Designing a minibinder against an MmcQ/YjbR family protein

The target is an MmcQ/YjbR family DNA-binding protein from Actinomycetes.

Target sequence: MKSGKKLQKAARKEAEKLPGVQVAHPFGPDYETYQVAGKIFLLLARVPRESAGQGIDENLRGKRALILKSDPLDAETLRGKYPEIGPGYHMNKKHWLTVVNGESIKKKLVQELVVDSYRLVVETLPKAEQPGKHS

Starting binder sequence: MSDVERFRKYREKAEKVMTNEEMLKFYNKVADIIIKLLKEGKSYEEIEEELYRLLEELEKEGEDTDNDRLIISVLLEKVDKILQ

The predicted pose of the binder on its target:
Amino acid sequence: MKSGKKLQKAARKEAEKLPGVQVAHPFGPDYETYQVAGKIFLLLARVPRESAGQGIDENLRGKRALILKSDPLDAETLRGKYPEIGPGYHMNKKHWLTVVNGESIKKKLVQELVVDSYRLVVETLPKAEQPGKHS
Amino acid sequence: MSDVERFRKYREKAEKVMTNEEMLKFYNKVADIIIKLLKEGKSYEEIEEELYRLLEELEKEGEDTDNDRLIISVLLEKVDKILQ
């Protein structure tokens, strides 16, 4: 994808389709969170140019990003395959990813990562709190 | 403007827009700790250590701490900018 704005738009559009999703800006307009049952599964933010103590790769700095949950083994594979994918900014570095725009990052991959993050978070919820299947 | 006043100004903005009650409760707990430590003249590193110790205690209890980690990380970023 050619721009961080298009990257974030694709992620937002996919997240909005998911059952029980709420959007909030708990830290102002620079941090857009997507939540299910009060638990974050997607953060839209900009990686700072000076990200001290976060372990963020140089090529991710200053870019609009998706921060989302991933299975740790899948996360290792994704970080190894895509230079646009690094450890989760603000989040647990083993379980969360930072994704920025780039030639290798296609819309379909973004959609899959958003859905996977949502599923991982839903699985942590008590069964009664999980959004029901309504088909 | 003092460090405490700068941090309080930032905190006020978040309180107006935060709708998740559990997030707001934890946010206020962390913010109160930060204000206390700033008044005591603590360094960024001392504040960081205290907040991540709190997070570690929650993780030991088996709790889902993804929201809590985000809150701590964002607030520490603001403290870092204030103390620079």

All structures and binding outcomes here are computed predictions, and none has been measured in an experiment.

The first trial makes the swap D66Y in the binder's fourth helix. Taken on its own, it appears to strongly disfavor predicted binding. Binder Asp66 forms a salt bridge with target Lys69, hydrogen bonds to Trp96 and lies against Met91. Tyrosine still touches target Trp96 and reaches Lys39 and Ile40, but gives up the aspartate's bonds, while binder Asn20 and Asn67 also lose hydrogen bonds. A bulky, neutral ring seems a poor substitute for a compact charge, and the starting sequence remains the best design so far.

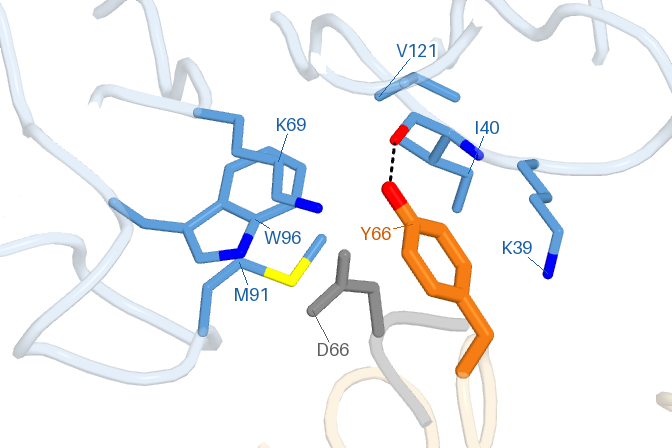
D66Y, with the old side chain in gray, the new one in orange, and target residues including Lys69 and Trp96 in blue. The close-ups each come from a single predicted structure, whose polar contacts are dashed; the description keeps to bonds found in a majority of the models.

For the E77P variant, farther along the same helix, the predicted affinity declines. Binder Glu77 hydrogen bonds to target Tyr31 and Tyr89, whereas proline makes no lasting contact. Proline has no polar side chain to offer these tyrosines and lacks the backbone NH that a helix uses, so either could explain the loss. The swap is dropped.

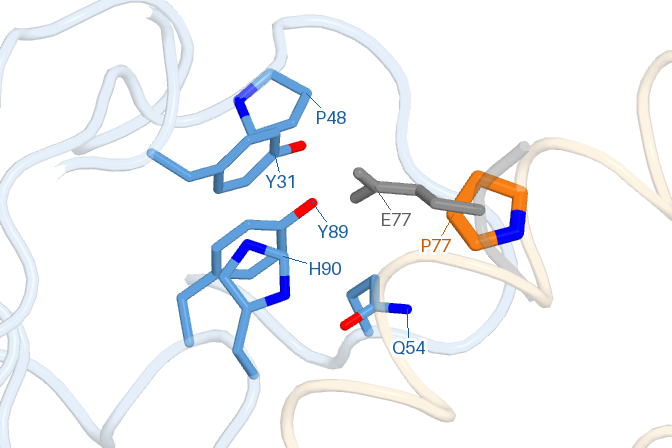
E77P, shown with target Tyr31, Tyr89 and His90.

The effect of R69E on predicted binding is negative. Binder Arg69, also in the fourth helix, rests against target Met91 and Asn92. Glutamate keeps those contacts and adds a hydrogen bond to the Asn92 backbone, though binder Glu77 no longer leans on target Tyr89. The charge reversal may matter, but the contacts do not clearly explain the decline. Arg69 stays.

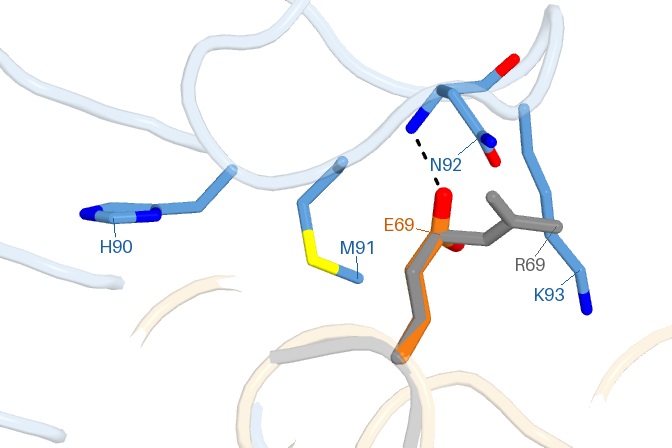
R69E beside target Met91 and Asn92.

Predicted affinity after D66N and I71Y stands below that of the best design so far. Binder Ile71 touches target Phe27, and tyrosine extends that contact to Pro26. Binder Asn66 retains the hydrogen bond to target Trp96 but, being neutral, cannot form the salt bridge to Lys69. Binder Asn20 loses its hydrogen bonds too. The missing charge is a plausible cause, although the trial does not separate the swaps, and neither is kept.

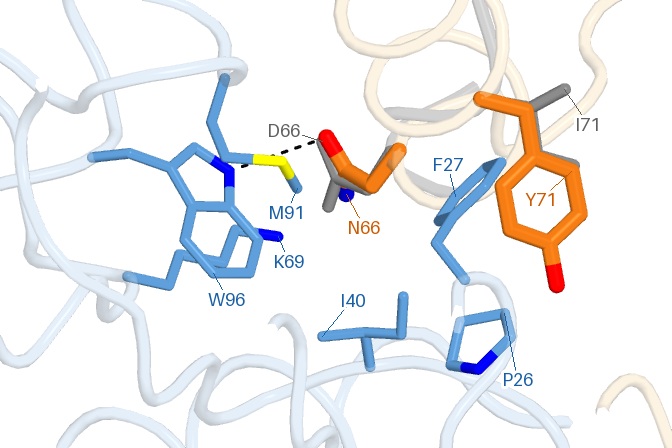
D66N and I71Y with target Pro26, Phe27, Lys69 and Trp96.

Taken together, L70F and E77Q appear to favor predicted binding. In the fourth helix, binder Leu70 contacts target Phe27, His90 and Met91. Phenylalanine keeps these and also reaches Pro26, Tyr31, Thr33, Ile40 and Leu43, suggesting that its ring fills a largely hydrophobic pocket more completely. Binder Gln77 preserves the hydrogen bonds to target Tyr31 and Tyr89, which need no charge. Neither swap can be credited alone, and both are carried forward in the new best design so far.

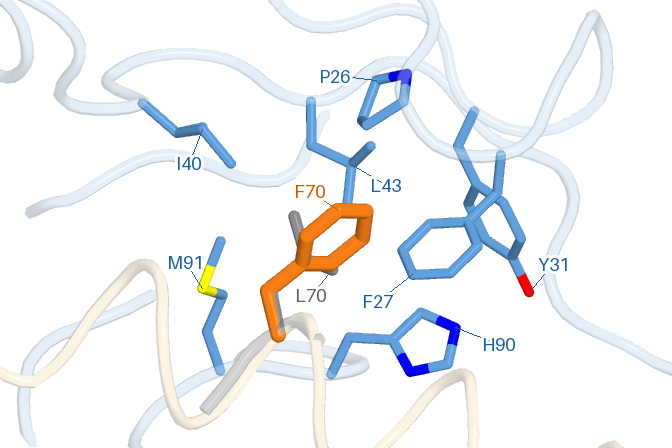
L70F among target Phe27, Tyr31, Ile40, Leu43, His90 and Met91.

For the D66F variant, the predicted affinity declines sharply. Phenylalanine can supply neither the salt bridge to target Lys69 nor the side-chain hydrogen bond to target Trp96. This variant cannot be placed reliably on the target, so its contacts are unknown, but the result echoes that of tyrosine here. The binder keeps Asp66.

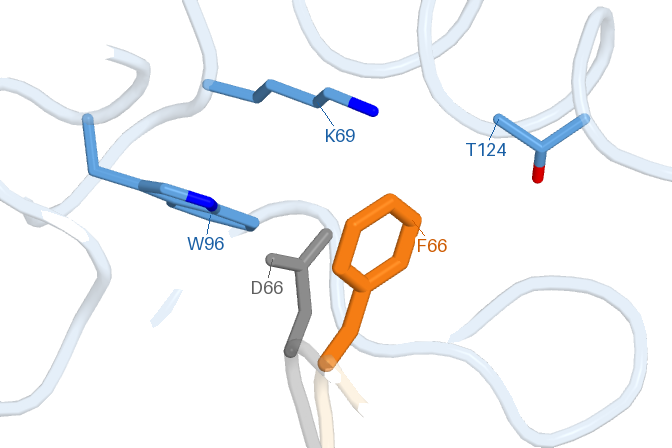
D66F, shown with target Lys69, Trp96 and Thr124.

The effect of F70A on modelled binding is strongly negative. Of the whole target pocket around binder Phe70, alanine reaches only Met91. Binder Val17, Met18 and Leu75 also lose touch with target Phe27. This single swap isolates the value of the ring, which seems both to fill the pocket and to support the packing around it. Phe70 is retained.

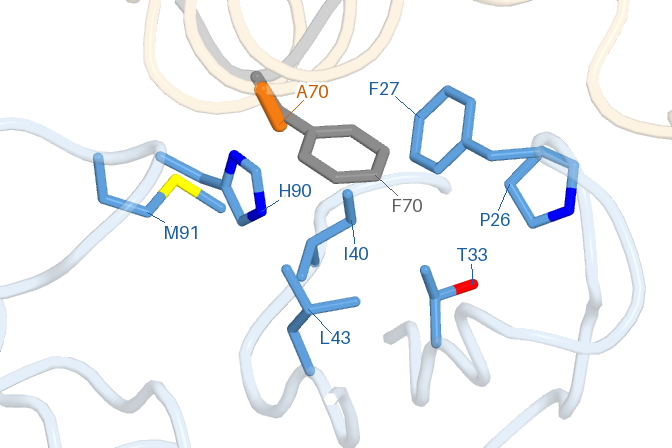
F70A with target Phe27, Ile40, Leu43 and Met91.

Computed affinity after Y10F and F70V stands far below that of the best design so far. Binder position 10, in the first helix, only grazes target Phe27 with either ring. Binder Val70 touches target Phe27, Ile40, Met91 and Trp96 but misses much of the pocket, including Tyr31, Leu43 and His90. New contacts from binder Tyr44 and Tyr52 to target His90 do not compensate. Given the alanine result, the smaller residue at 70 is the likelier cause. Both swaps are discarded.

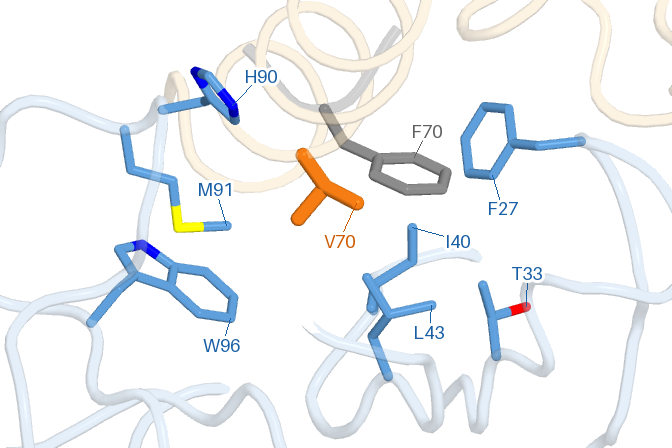
F70V with target Phe27, Ile40, Met91 and Trp96.

Taken on its own, N67S appears to greatly weaken predicted binding. From the fourth helix, binder Asn67 hydrogen bonds to the target backbone at Gly38 and Ile40. Serine is polar too, but hardly reaches that stretch. Backbone groups have little freedom to move toward a partner, so the length and geometry of the asparagine amide probably matter. Asn67 stays.

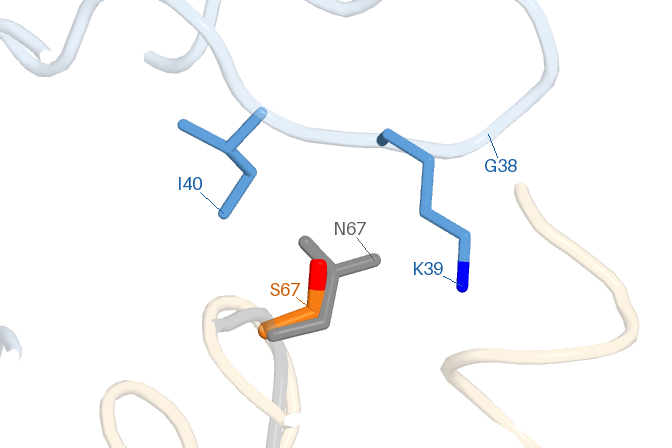
N67S beside target Gly38, Lys39 and Ile40.

For the L75M variant, the predicted affinity holds about steady. Leucine and methionine at this fourth-helix position both lie against target Phe27, and either hydrophobic chain seems adequate. Elsewhere, binder Tyr10 gains contact with target Phe27, while binder Asn20 loses its hydrogen bond to target Gly38. With no clear gain, Leu75 remains.

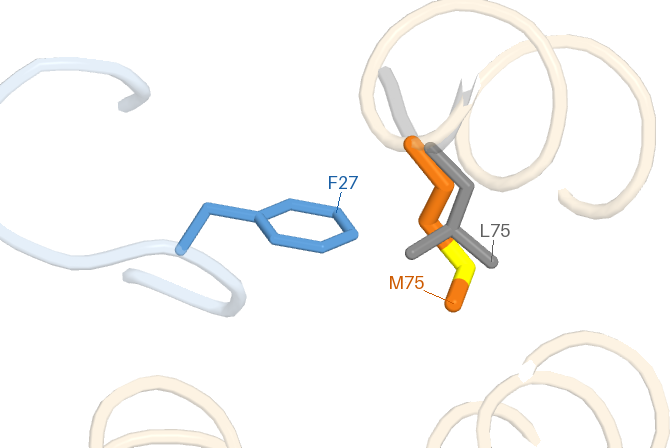
L75M next to target Phe27.

The joint effect of N67F and S73T on predicted binding is strongly negative. Binder Phe67 rests on target Gln35 and Ile40 but cannot make asparagine's hydrogen bonds to the backbone, and binder Asn20 loses its bonds to target Gln35 and Gly38. Binder Thr73, like serine, hydrogen bonds to target His90. The contacts therefore point to position 67, without excluding a cost at 73. Neither swap is adopted.

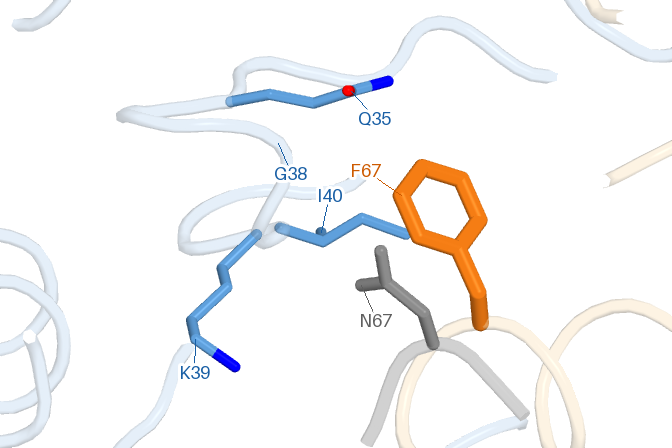
N67F with target Gln35, Gly38, Lys39 and Ile40.

Expected affinity after M18E and R69E stands below that of the best design so far. Binder Met18, in the loop after the first helix, covers target Pro26 and Phe27, a nonpolar surface that charged glutamate at most brushes. Binder Glu69 again adds a hydrogen bond to the backbone of target Asn92. Since R69E was unfavorable alone, the share due to M18E is uncertain. Both are set aside.

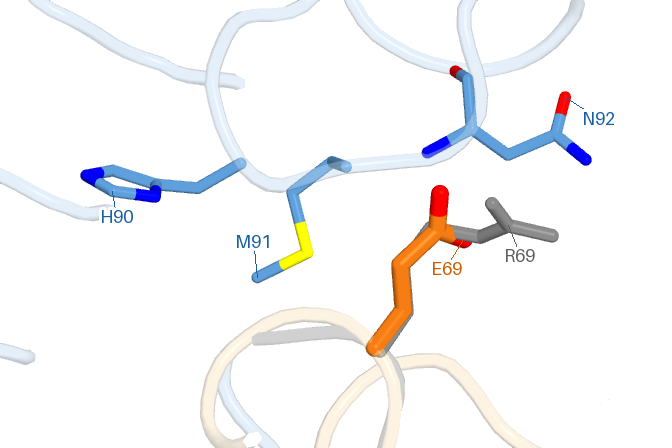
R69E with target His90, Met91 and Asn92.

Taken on its own, V17Y appears to favor predicted binding. Binder Val17, at the end of the first helix, touches only target Phe27. Tyrosine stretches along the target loop over Pro26, Phe27, Gly28 and Pro29. Aromatic rings often sit well against proline and the exposed backbone of glycine, which may explain the gain. Tyr17 joins Phe70 and Gln77 in the best design so far.

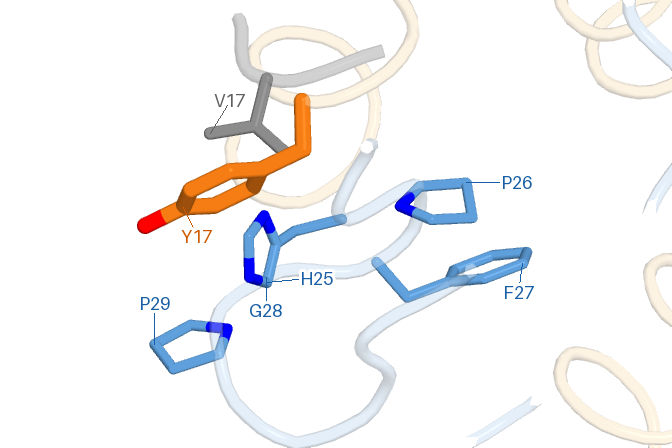
V17Y beside target residues His25 through Pro29.

For the variant with D66N and F70H, the computed affinity declines steeply. No dependable arrangement of the complex emerges, so any explanation rests on chemistry. One swap removes the charge facing target Lys69, and the other offers a smaller, more polar ring to the pocket lined by target Phe27, Ile40 and Leu43. Either or both could be responsible, and neither is kept.

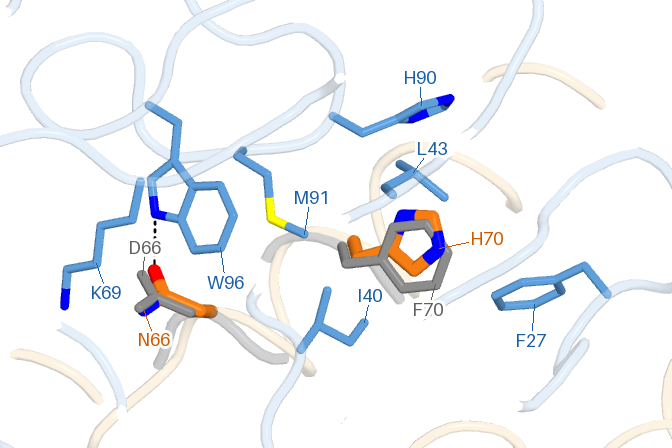
F70H and D66N with target Phe27, Ile40, Leu43, Lys69 and Trp96.

The effect of L75V on predicted binding is roughly neutral. Valine is shorter than leucine but still meets target Phe27, and binder Tyr10 gains contact with that ring. Together with the methionine result, this suggests that binder position 75 accepts hydrophobic side chains of various sizes. Leu75 is left in place.

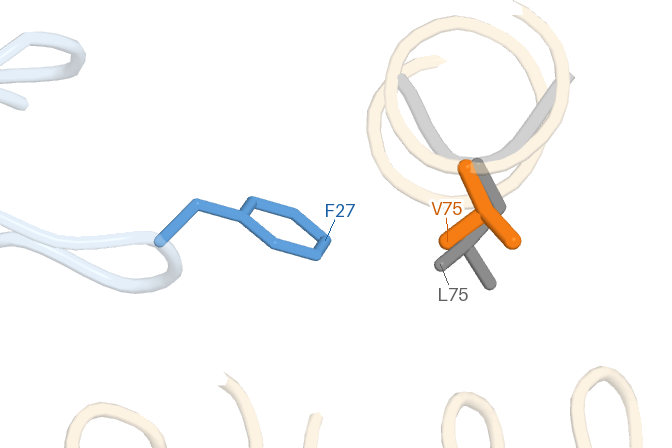
L75V next to target Phe27.

Modelled affinity after S73N and V74L stands far below that of the best design so far. Binder Ser73 hydrogen bonds to target His90, and asparagine bonds to that residue's backbone instead. Binder Leu74 touches target Phe27, Tyr31 and His90, just as valine does, while binder Leu75 loses contact with Phe27. These modest changes do not explain so large a drop, though the bigger side chains may crowd a close-fitting part of the fourth helix. Both swaps are dropped.

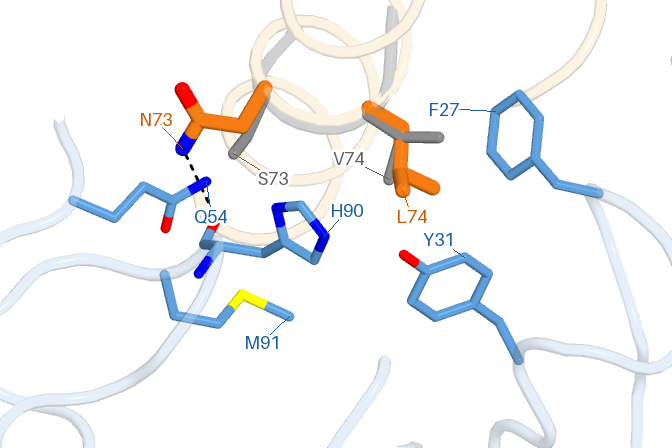
V74L and S73N with target Phe27, Tyr31 and His90.

Taken together, N67K and L75R appear to strongly disfavor predicted binding. Binder Lys67 hydrogen bonds to target Gln35 and Gly38 but lacks asparagine's bond to the Ile40 backbone. Binder Arg75 gives up leucine's contact with target Phe27 and finds no stable replacement, and binder Tyr17, Met18 and Asn20 also lose contacts. Long, charged chains may suit neither site, but their separate costs are unknown. Asn67 and Leu75 stay.

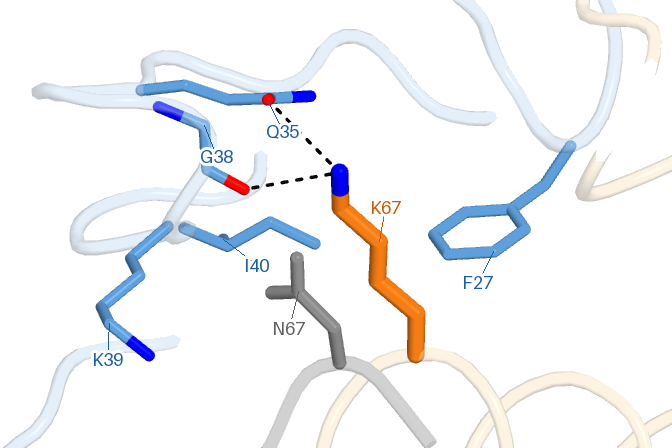
N67K with target Gln35, Gly38, Lys39 and Ile40.

For the Y17F variant, the predicted affinity holds about steady. Binder Phe17 still covers target Pro26, Phe27 and Gly28, although it no longer reaches Pro29. The advantage over valine therefore seems to come from the ring, with little owed to the hydroxyl. Tyr17 is retained.

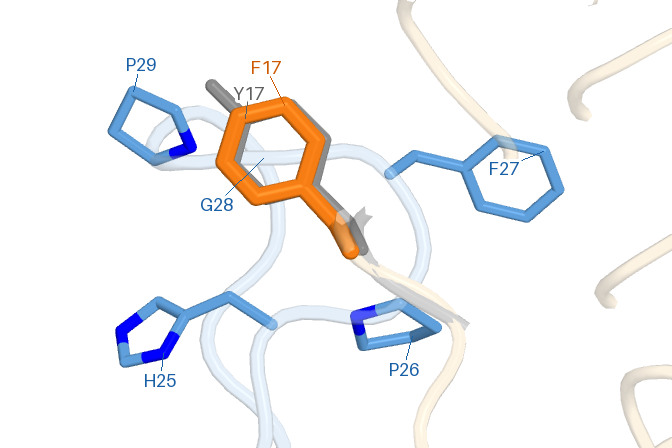
Y17F beside target residues His25 through Pro29.

The combined effect of Y10H and M18L on predicted binding is negative. Binder Tyr10 only skims target Phe27, and histidine makes no consistent contact. Binder Leu18 keeps methionine's contact with target Pro26 but not with Phe27. Binder Val74 and Leu75 also lose touch with target His90 and Phe27, respectively. Methionine's longer, flexible chain may follow this loop better, though an effect of His10 cannot be excluded. Neither swap is kept.

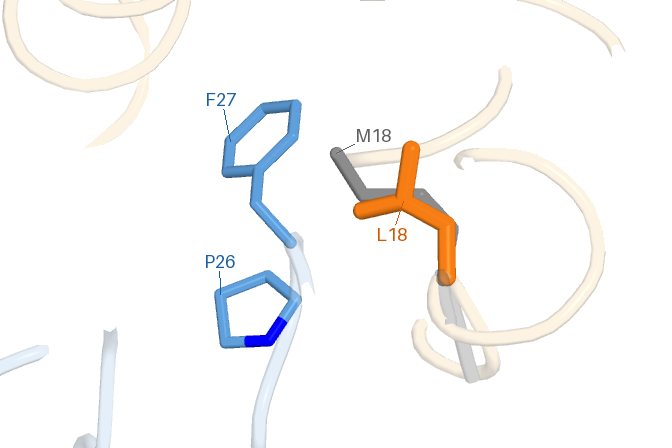
M18L with target Pro26 and Phe27.

The best design overall carries V17Y, L70F and E77Q. It is predicted to bind far better than the starting design, and its interface is modelled with confidence.

Final binder sequence: MSDVERFRKYREKAEKYMTNEEMLKFYNKVADIIIKLLKEGKSYEEIEEELYRLLEELEKEGEDTDNDRFIISVLLQKVDKILQ

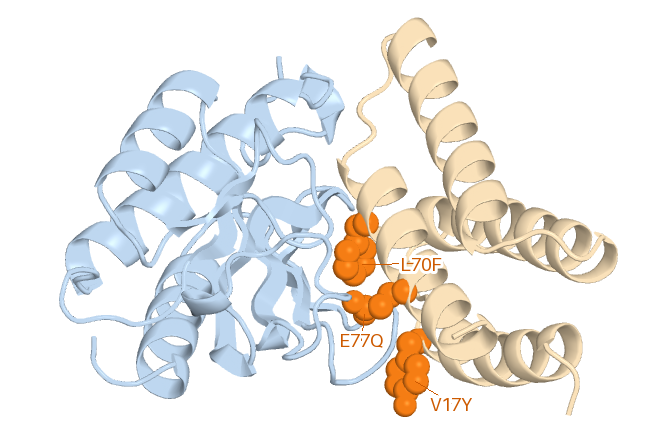
The final complex, with the target in pale blue, the binder in pale orange and the side chains changed by V17Y, L70F and E77Q as orange spheres.

Against this target, the predictions favor a binder that surrounds target Phe27 with hydrophobic side chains and fills the adjoining pocket. Phenylalanine at binder position 70 suits that pocket far better than alanine or valine, and either tyrosine or phenylalanine at 17 covers the neighboring target loop. Binder Met18, Ile71 and Val74 add to this packing, although their replacements were tested only in pairs. Position 75 is more forgiving and accepts leucine, methionine or valine.

Around this core, the predictions favor precisely placed polar groups: binder Asp66 for target Lys69 and Trp96, and binder Asn67 for the target backbone at Gly38 and Ile40. Every variant that replaces either fares worse. The favored design also keeps binder Asn20 bonded to target Gln35 and Gly38, a small serine at 73 beside target His90, and a hydrogen-bonding side chain at 77 for target Tyr31 and Tyr89. The predictions argue against aromatic rings at 66, shortening 67 or 70, glutamate at 69, proline at 77, and enlarging 73 and 74 together.